The target is an aspartate/glutamate/uridylate kinase domain-containing protein from a Planctomycetaceae bacterium: MTQNNVFKIGGSLISSAGYIERVRHHLYQFQGDTNIIICGGGTCVQRIRQYQQQFNLSEAECHHNSLIVMDRNTRQLCQQSGWPLINSWGALTSCINTNTGSGQSIGYAVTDFVMQSDCQLPAPHLPPNWSTTSDSIAARIATLLNARLYLFKSVPPPAKDLVKLSNRGYVDNHFPIAAANINSLIFVDLSH

The starting binder is a nanobody (VHH) of 124 residues: QVQLVESGGGLVQTGDSLRLSCAASGRTFSTYTMGWFRQAPGKERELVAAINPSGSIIYYADFAKGRFTISRDNAKNMLYLRMSSLKPEDTAVYYCAASESTYISVSASNWDYWGQGTQVTVSS

Predicted structure:
């Protein structure tokens, strides 16, 4: 059986020169697996917070805008790496269930999943607010796929349990719930 | 709260195999995430492999995949690393480590208890 892996690429990595080759290098070692790659929003999240105040946007609107930014980053990664991009839950699950994604790295654009599919799947669901960012989205997908979850961060975890990690801002506030049933959670810090 | 003692290191030739053991003292061995780190001269400690309390979840560093096998025996309070196809690049002090974390971190700073280390030297 091929192993399913979900990799969340931290936004701080996306802003550094040469990050695509570093990500490709790390992912080649998982040849034979199905590797789902999701990018975080990075520095654009601060811009969304500024727009929220300026235009009086709801948290749901800001959350939706952050999904668009994440998907833009994932699309750019795929364009430069040559990896295929999937943008719907049905296509992703079909790829996994038929093993057509076996031995591949696949970018996943999450907006359709978060906005359309998540609510039709078993609880707990992703709240459409600031408590949910790319970490929780990746954890939700990993849970549904029974996948290992790799979080690529720029610093090591500052605490031992997930609630303390969320309280310190290392992961989003929903992450302890989203990751509760993940058996294999790995933090990889890529500070150089 | 736990003491870790490594054994099984030594001088071997390229291509050889070696089995490292780590004996843990304490009643709580079965609750820890366990791992093997290595440190070559002038380099930082790096995670080689990690295994969760039940043994169901295993992580390997890139250089270890396909060559090294981590395992644990909770009844005997033992952690093992079987290393095969050894290369001169594998020359290092190997450390047994334990973590109270519910996750695996590749960073040495997130591991709470450490053994004294055992030297592995691989000659060409």
């Amino acid at each position: 059986m091929t192993q399913n892996n979900v990799f969340k690429i931290g936004g701080s990595l996306i802003s550094s020169a040469g990050y695509i080759e570093r990500v490709r290098h790390h992912l080649y070692q998982f040849q034979g697996d199905t590797n789902i790659i999701i990018c975080g929003g990075g520095t654009c999240v601060q811009r969304i917070r500024q727009y929220q105040q300026q235009f009086n946007l709801s948290e749901a609107e800001c959350h939706h805008n952050s999904l668009i930014v994440m998907d833009r980053n994932t699309r750019q990664l795929c364009q430069q790496s040559g990896w295929p991009l999937i943008n719907s839950w049905g296509a992703l699950t079909s790829c996994i269930n038929t093993n057509t994604g076996s031995g591949q790295s696949i970018g996943y654009a999450v907006t359709d999943f978060v906005m359309q599919s998540d609510c039709q799947l078993p609880a707990p669901h992703l709240p459409p607010n600031w408590s949910t960012t790319s970490d929780s989205i990746a954890a939700r997908i990993a849970t549904l796929l029974n996948a290992r979850l790799y979080l690529f961060k720029s610093v090591p975890p500052p605490a031992k349990d997930l609630v303390k990690l969320s309280n310190r801002g290392y992961v989003d506030n929903h992450f302890p719930i989203a990751a509760a049933n993940i058996n294999s959670l790995i933090f990889v810090d890529l500070s150089h | 709260q736990v003491q870790l003692v490594e054994s099984g290191g030594g001088l071997v030739q390229t291509g050889d195999s070696l089995r490292l053991s780590c004996a843990a003292s304490g009643r709580t061995f079965s609750t820890y995430t366990m791992g093997w780190f290595r440190q070559a001269p002038g380099k930082e400690r790096e995670l080689v492999a990690a295994i969760n309390p039940s043994g169901s979840i295993i992580y390997y560093a890139d250089f270890a995949k396909g060559r090294f096998t981590i395992s644990r025996d909770n009844a005997k309070n033992m952690l093992y690393l079987r290393m095969s196809s050894l290369k001169p690049e594998d020359t290092a002090v190997y450390y047994c480590a334990a973590s109270e974390s519910t996750y695996i971190s590749v960073s040495a700073s997130n591991w709470d208890y450490w053994g004294q280390g055992t030297q592995v030297t691989v000659s060409s």

Residues are numbered sequentially along each chain, not by an antibody scheme. The site centers on a target strand that includes Leu185 to Val188, beside a loop carrying Pro156, Pro157, Ala159 and Lys160. In the binder's CDR3, Ile104 and Val106 pair with that strand through backbone hydrogen bonds, Tyr103 lies between strand and loop, and Asp112 forms a salt bridge with target Lys160. CDR2 rests against the strand and its neighbors, while the framework reaches target Gln29 in a helix.

All structures and outcomes here are computed, and none has been checked by experiment. Each step mutates the best design so far, called the parent.

## Step 1: Two positions in CDR3

What does S101A+N110P do to the starting design?

The pair is predicted to stabilize the complex, and this variant becomes the parent. Binder Ser101 only grazes target Lys160, whereas Ala101 packs against it. Binder Pro110 gives up the hydrogen bond from Asn110 to the backbone of target Pro157, but rests on Pro156 as well as Pro157. Binder Asp62 also gains a backbone hydrogen bond to target Gln29. Compact nonpolar groups plausibly suit the proline rings and the lysine's hydrocarbon stem, though neither mutation can be credited alone.

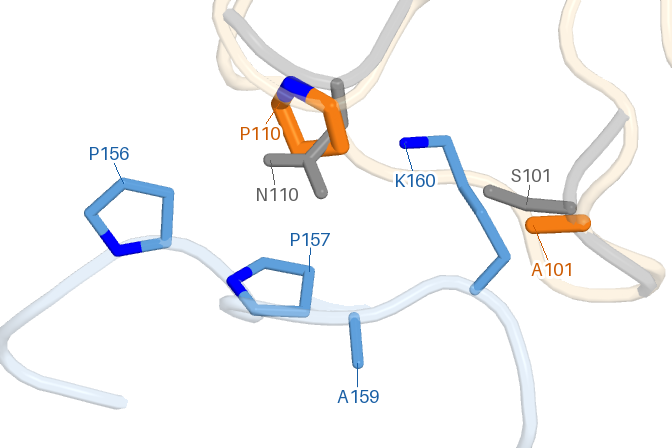
S101A+N110P is shown with old side chains in gray, new ones in orange, and target Pro156, Pro157, Ala159 and Lys160 in blue. Only one of the repeated predictions is pictured each time, with dashes for its possible hydrogen bonds; the discussion ignores those that don't recur across predictions.

## Step 2: Proline at 103

How does Y103P affect the complex?

It is predicted to destabilize it severely, so the parent stays. Binder Tyr103 touches target Pro157, Lys160, Leu165, Leu185 and Phe187, and hydrogen bonds to the backbone of Ala159. The variant cannot be placed reliably on the target. Proline lacks both the reach and the hydroxyl of tyrosine, and may also distort the backbone next to the strand pairing.

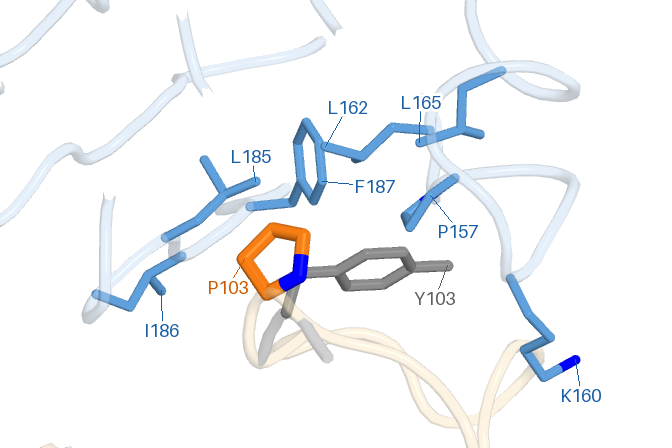
Y103P is overlaid on the parent's pose, near target Pro157, Lys160, Leu165, Leu185 and Phe187.

## Step 3: Positions 59 and 99

What follows from Y59D+S99Y?

This variant is predicted to bind far more weakly and is dropped. In the parent, CDR2 Tyr59 lies against target Tyr150 and Ile186, while CDR3 Ser99 hardly reaches target Lys160. No dependable structure emerges for the variant. A short carboxylate seems ill suited to that hydrophobic patch, but added bulk at binder position 99 could also be responsible.

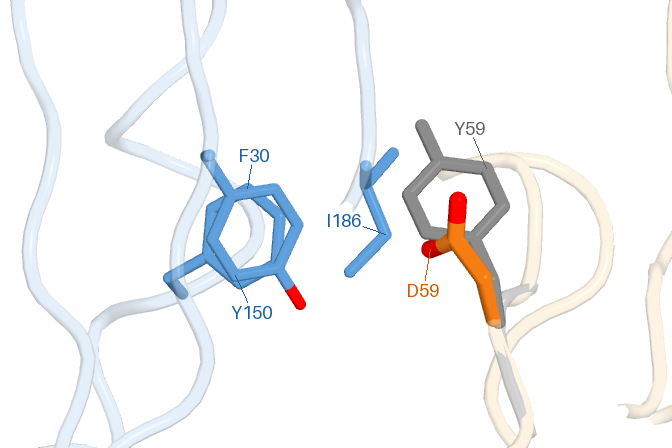
Y59D is laid onto the parent's pose beside target Phe30, Tyr150 and Ile186.

## Step 4: Lysine and tryptophan

How does CDR3 respond to Y103K+V106W?

Predicted binding is much weaker, and neither mutation is kept. Lysine puts a flexible, charged chain where binder Tyr103 meets target Leu185 and Phe187. Tryptophan greatly enlarges binder Val106, which pairs with target Phe187 and touches Val188. Lost aromatic packing or crowding at the strand could each matter, but the new contacts are too uncertain to tell.

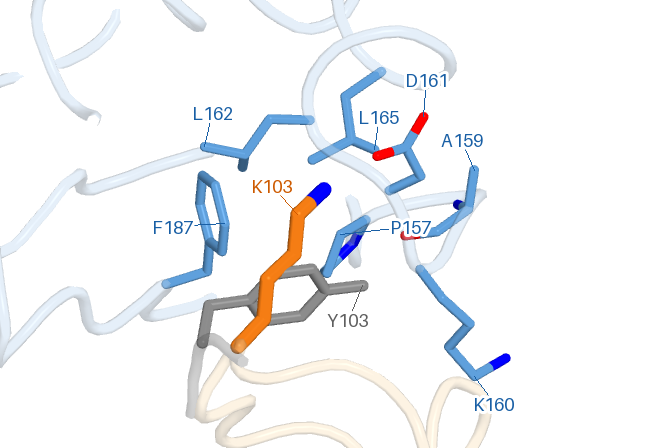
Y103K appears on the parent's pose among target Pro157, Ala159, Lys160, Leu165 and Phe187.

## Step 5: Glutamate at 110

What happens when P110E places an acid near target Lys160?

The complex is predicted to be strongly destabilized, and the parent stands. Binder Pro110 sits on target Pro156 and Pro157, with a backbone hydrogen bond to Lys160, while the variant finds no convincing position. Despite the nearby lysine, this side chain faces nonpolar rings, probably a poor setting for a long, charged group.

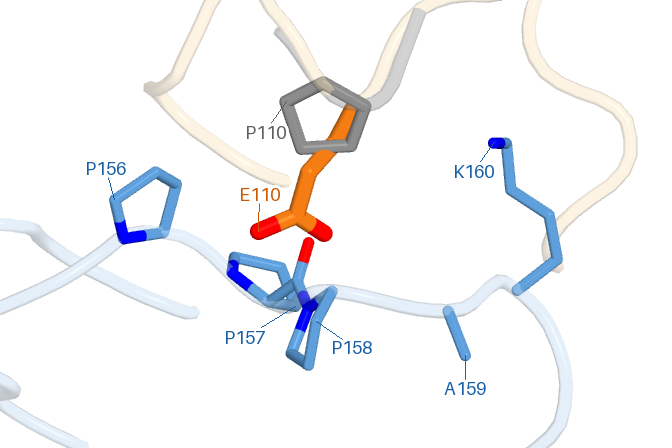
P110E is superimposed on the parent's pose along the target loop from Pro156 to Lys160.

## Step 6: Leucine at 101

What is the effect of enlarging a side chain with A101L?

The variant is predicted to bind much more weakly, so Ala101 remains. The binder's alanine methyl already touches target Lys160. Leucine yields no trustworthy model of the complex, and a likely reading is that the space is too small for it.

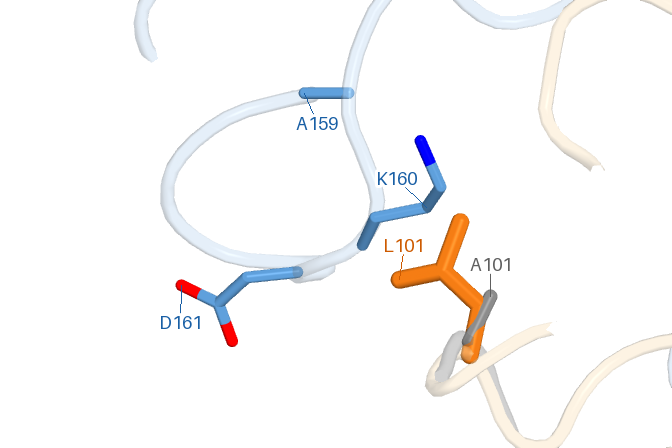
A101L is set on the parent's pose next to target Ala159, Lys160 and Asp161.

## Step 7: Asparagine at 105

How does S105N, one polar residue for another, fare?

It is predicted to destabilize the complex greatly and is discarded. Binder Ser105 lies between the two strand-pairing residues and touches target Pro157. The variant's arrangement is unresolved, but the larger amide may crowd that proline and push the paired backbones apart.

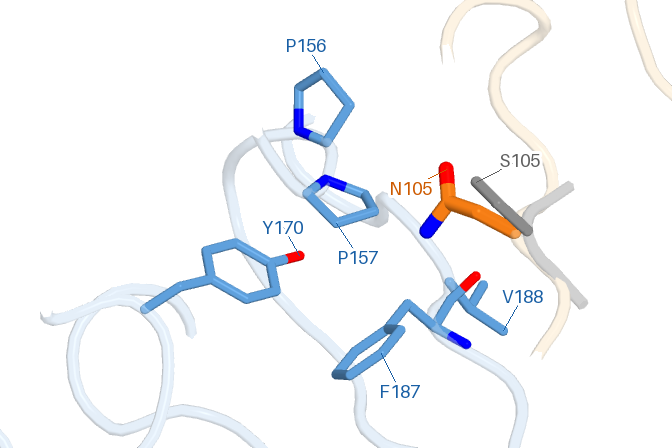
S105N is drawn with target Pro156, Pro157, Tyr170, Phe187 and Val188.

## Step 8: Positions 57 and 103

What comes of I57L+Y103S?

Far weaker binding is predicted, and the parent is unchanged. In CDR2, Ile57 contacts target Asn183 and Ser184, and leucine alters its branching. Serine keeps a hydroxyl at binder position 103 but lacks the ring that spans target strand and loop. Losing the ring is the larger chemical change, though with two mutations and no reliable structure the cause is not isolated.

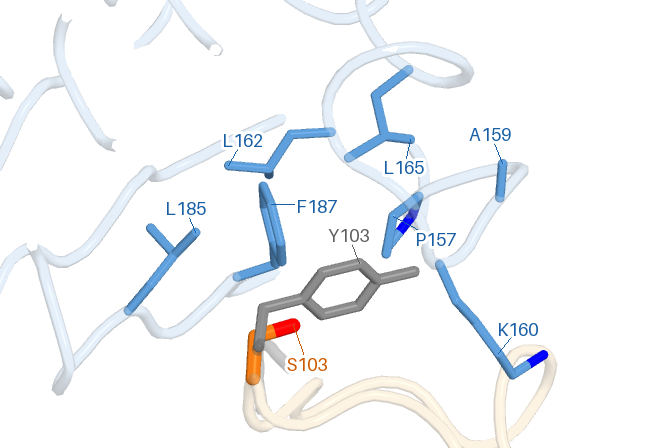
Y103S is shown amid target Pro157, Ala159, Lys160, Leu185 and Phe187.

## Step 9: Alanine at 110

Does P110A change anything?

Predicted binding stays about the same, and the parent keeps Pro110. Binder Ala110 loses contact with target Pro156 but retains the packing on Pro157 and the backbone hydrogen bond to Lys160. The proline ring thus appears dispensable, which suggests that glutamate's trouble here comes from its charge or length.

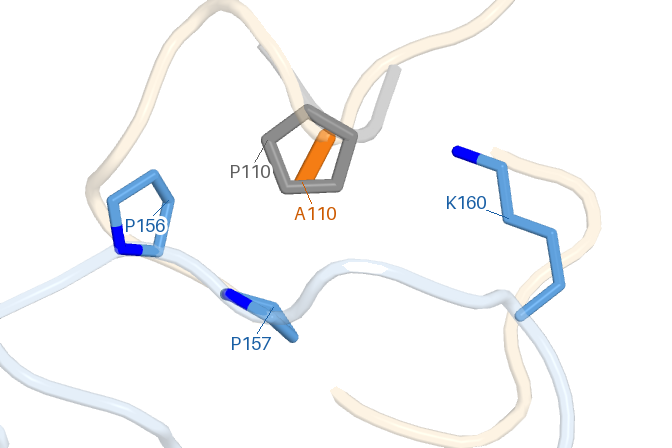
P110A appears beside target Pro156, Pro157 and Lys160.

## Step 10: Positions 57 and 111

How does I57L+W111Y compare with the parent?

It is predicted to bind more tightly, and both mutations carry forward. Binder Leu57 keeps the contact with target Ser184 and trades Asn183 for Arg148 and Ile186. Neither tryptophan nor tyrosine at CDR3 position 111 touches the target consistently. Elsewhere, binder Asp62 swaps its hydrogen bond to target Gln29 for one to His25, binder Tyr103 leaves target Leu165, and binder Pro110 loses its backbone bond to target Lys160.

Leucine's shape may fit better against the hydrophobic strand, although an indirect effect of W111Y is possible. The result also points toward Y103S as the problem in step 8.

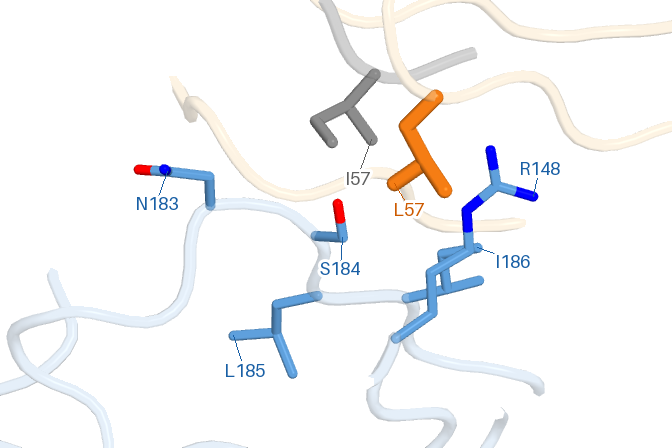
I57L is drawn with target Arg148, Asn183, Ser184, Leu185 and Ile186.

## Step 11: Arginine at 108

What does the added charge of A108R do?

It leaves the predicted stability essentially unchanged and is not adopted. Neither residue at this CDR3 position makes lasting contact with the target, which probably explains the tolerance. Binder Ser109 gains a hydrogen bond to the backbone of target Pro157, without evident benefit.

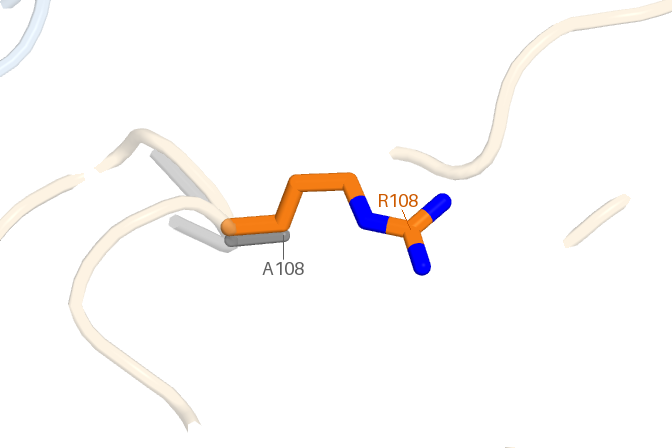
A108R is shown with no target residue near enough to draw.

## Step 12: Two methionines

How does I104M+V106M play out along the target strand?

The variant is predicted to bind more weakly and is set aside. The methionines preserve the backbone bonds to target Leu185 and Phe187 and the packing on Ile186 and Val188. Binder Met106 even reaches target His26, and further contacts appear, including binder Tyr60 with target Gln29. The contacts therefore do not explain the loss. One possibility is that beta-branched residues hold an extended backbone better than flexible methionine does.

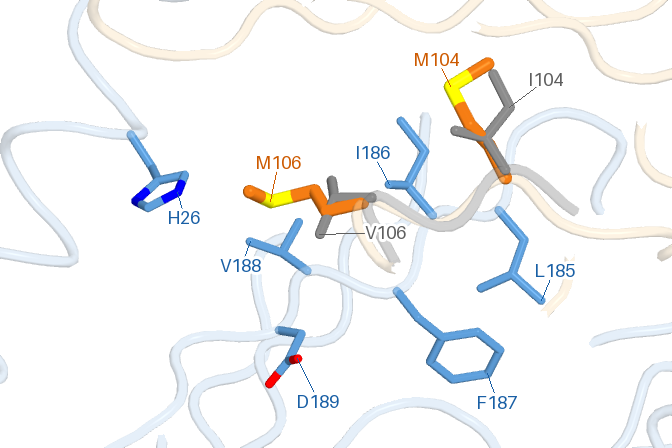
I104M+V106M is shown with target His26 and the strand from Leu185 to Asp189.

## Step 13: Aspartate and alanine

What results from Y103D+V106A?

The pair is predicted to destabilize the complex sharply, leaving the parent in place. No clear binding geometry emerges. Aspartate would bring a charge to where binder Tyr103 meets target Pro157, Leu185 and Phe187, and alanine would offer target Val188 less surface than valine does. Either could contribute.

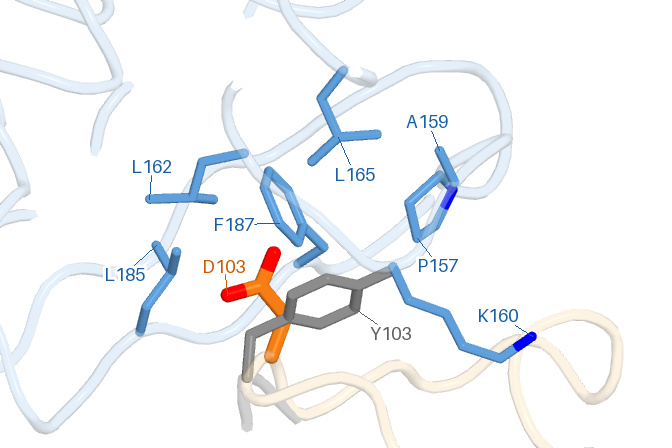
Y103D is overlaid on the parent's pose among target Pro157, Ala159, Lys160, Leu185 and Phe187.

## Step 14: Around target Lys160

What if two neighbors of this lysine change, as in A101V+D112T?

Binding is expected to be much weaker, and the variant is dropped. In the parent, Ala101 packs against the target lysine and Asp112 pairs with its charge. The variant's placement is uncertain, but neutral threonine cannot form that salt bridge, and valine may crowd the spot as leucine seems to.

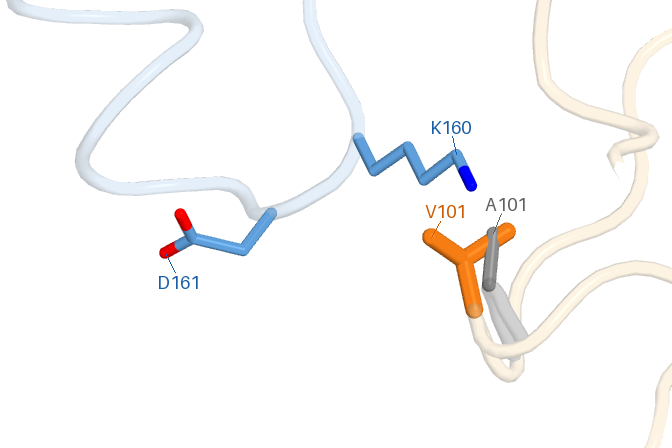
A101V is drawn next to target Lys160 and Asp161.

## Step 15: Adjacent CDR3 residues

Where does Y103L+I104T lead?

It leads to far weaker predicted binding, so the parent holds. Leucine is hydrophobic but cannot reproduce the hydrogen bond from binder Tyr103 to target Ala159. Threonine keeps the branching of binder Ile104 but would present a hydroxyl to nonpolar target Ile186. Both explanations remain inferences, since the variant has no credible bound structure.

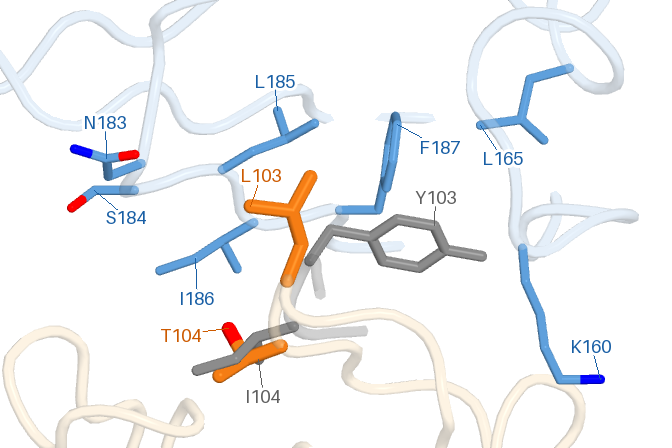
Y103L+I104T is laid onto the parent's pose near target Lys160, Leu185, Ile186 and Phe187.

## Step 16: Threonine at 106

What does swapping a methyl for a hydroxyl in V106T do?

The mutation is predicted to stabilize the complex and is kept. Like valine, binder Thr106 pairs with target Phe187 and packs against Val188, but it adds a hydrogen bond to the backbone of Asp189. Binder Ser107 gains a hydrogen bond to that same aspartate. Threonine seems to preserve valine's branched shape while reaching a polar partner further along the strand.

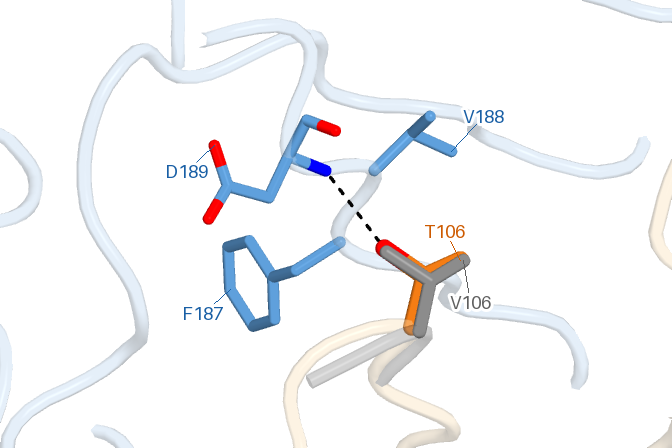
V106T is shown with target Phe187, Val188 and Asp189.

## The resulting design

The best design overall carries I57L+S101A+V106T+N110P+W111Y and is predicted to bind far more tightly than the start, with a confidently modelled interface.

Its sequence is: QVQLVESGGGLVQTGDSLRLSCAASGRTFSTYTMGWFRQAPGKERELVAAINPSGSLIYYADFAKGRFTISRDNAKNMLYLRMSSLKPEDTAVYYCAASEATYISTSASPYDYWGQGTQVTVSS

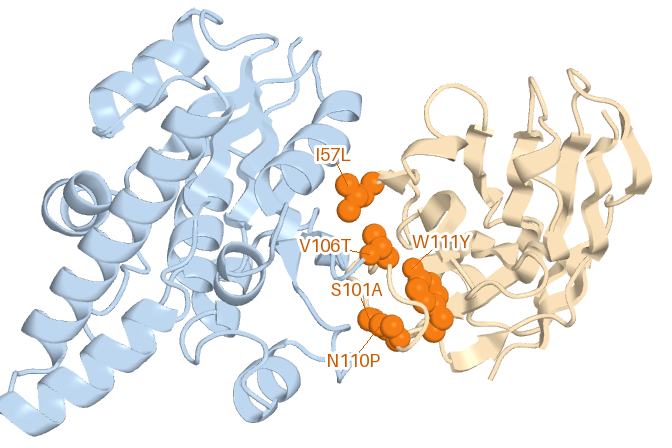
The whole final complex shows the target in pale blue, the binder in pale orange, and side chains that differ from the start as orange spheres.

## What does this target want from a binder?

The predictions favor a CDR3 that pairs its backbone with target Leu185 and Phe187, using beta-branched residues: isoleucine at binder position 104 against target Ile186, and threonine at 106 reaching target Asp189. They favor tyrosine at binder position 103, with its ring between strand and loop and a hydrogen bond to target Ala159. Every variant lacking it fares far worse, although only proline is tested alone.

Against the target loop, the preferred binder residues are small: alanine at 101, serine at 105, and proline or alanine at 110, with Asp112 retained opposite target Lys160. In CDR2, Leu57 and Tyr59 cover target Ile186, though the evidence for these two and for Asp112 comes from paired mutations.

The predictions argue against bulk at binder positions 101 and 105, glutamate at 110, and methionines at 104 and 106 together. A new polar group appears most useful where it preserves the existing fit and has a hydrogen bond partner within reach.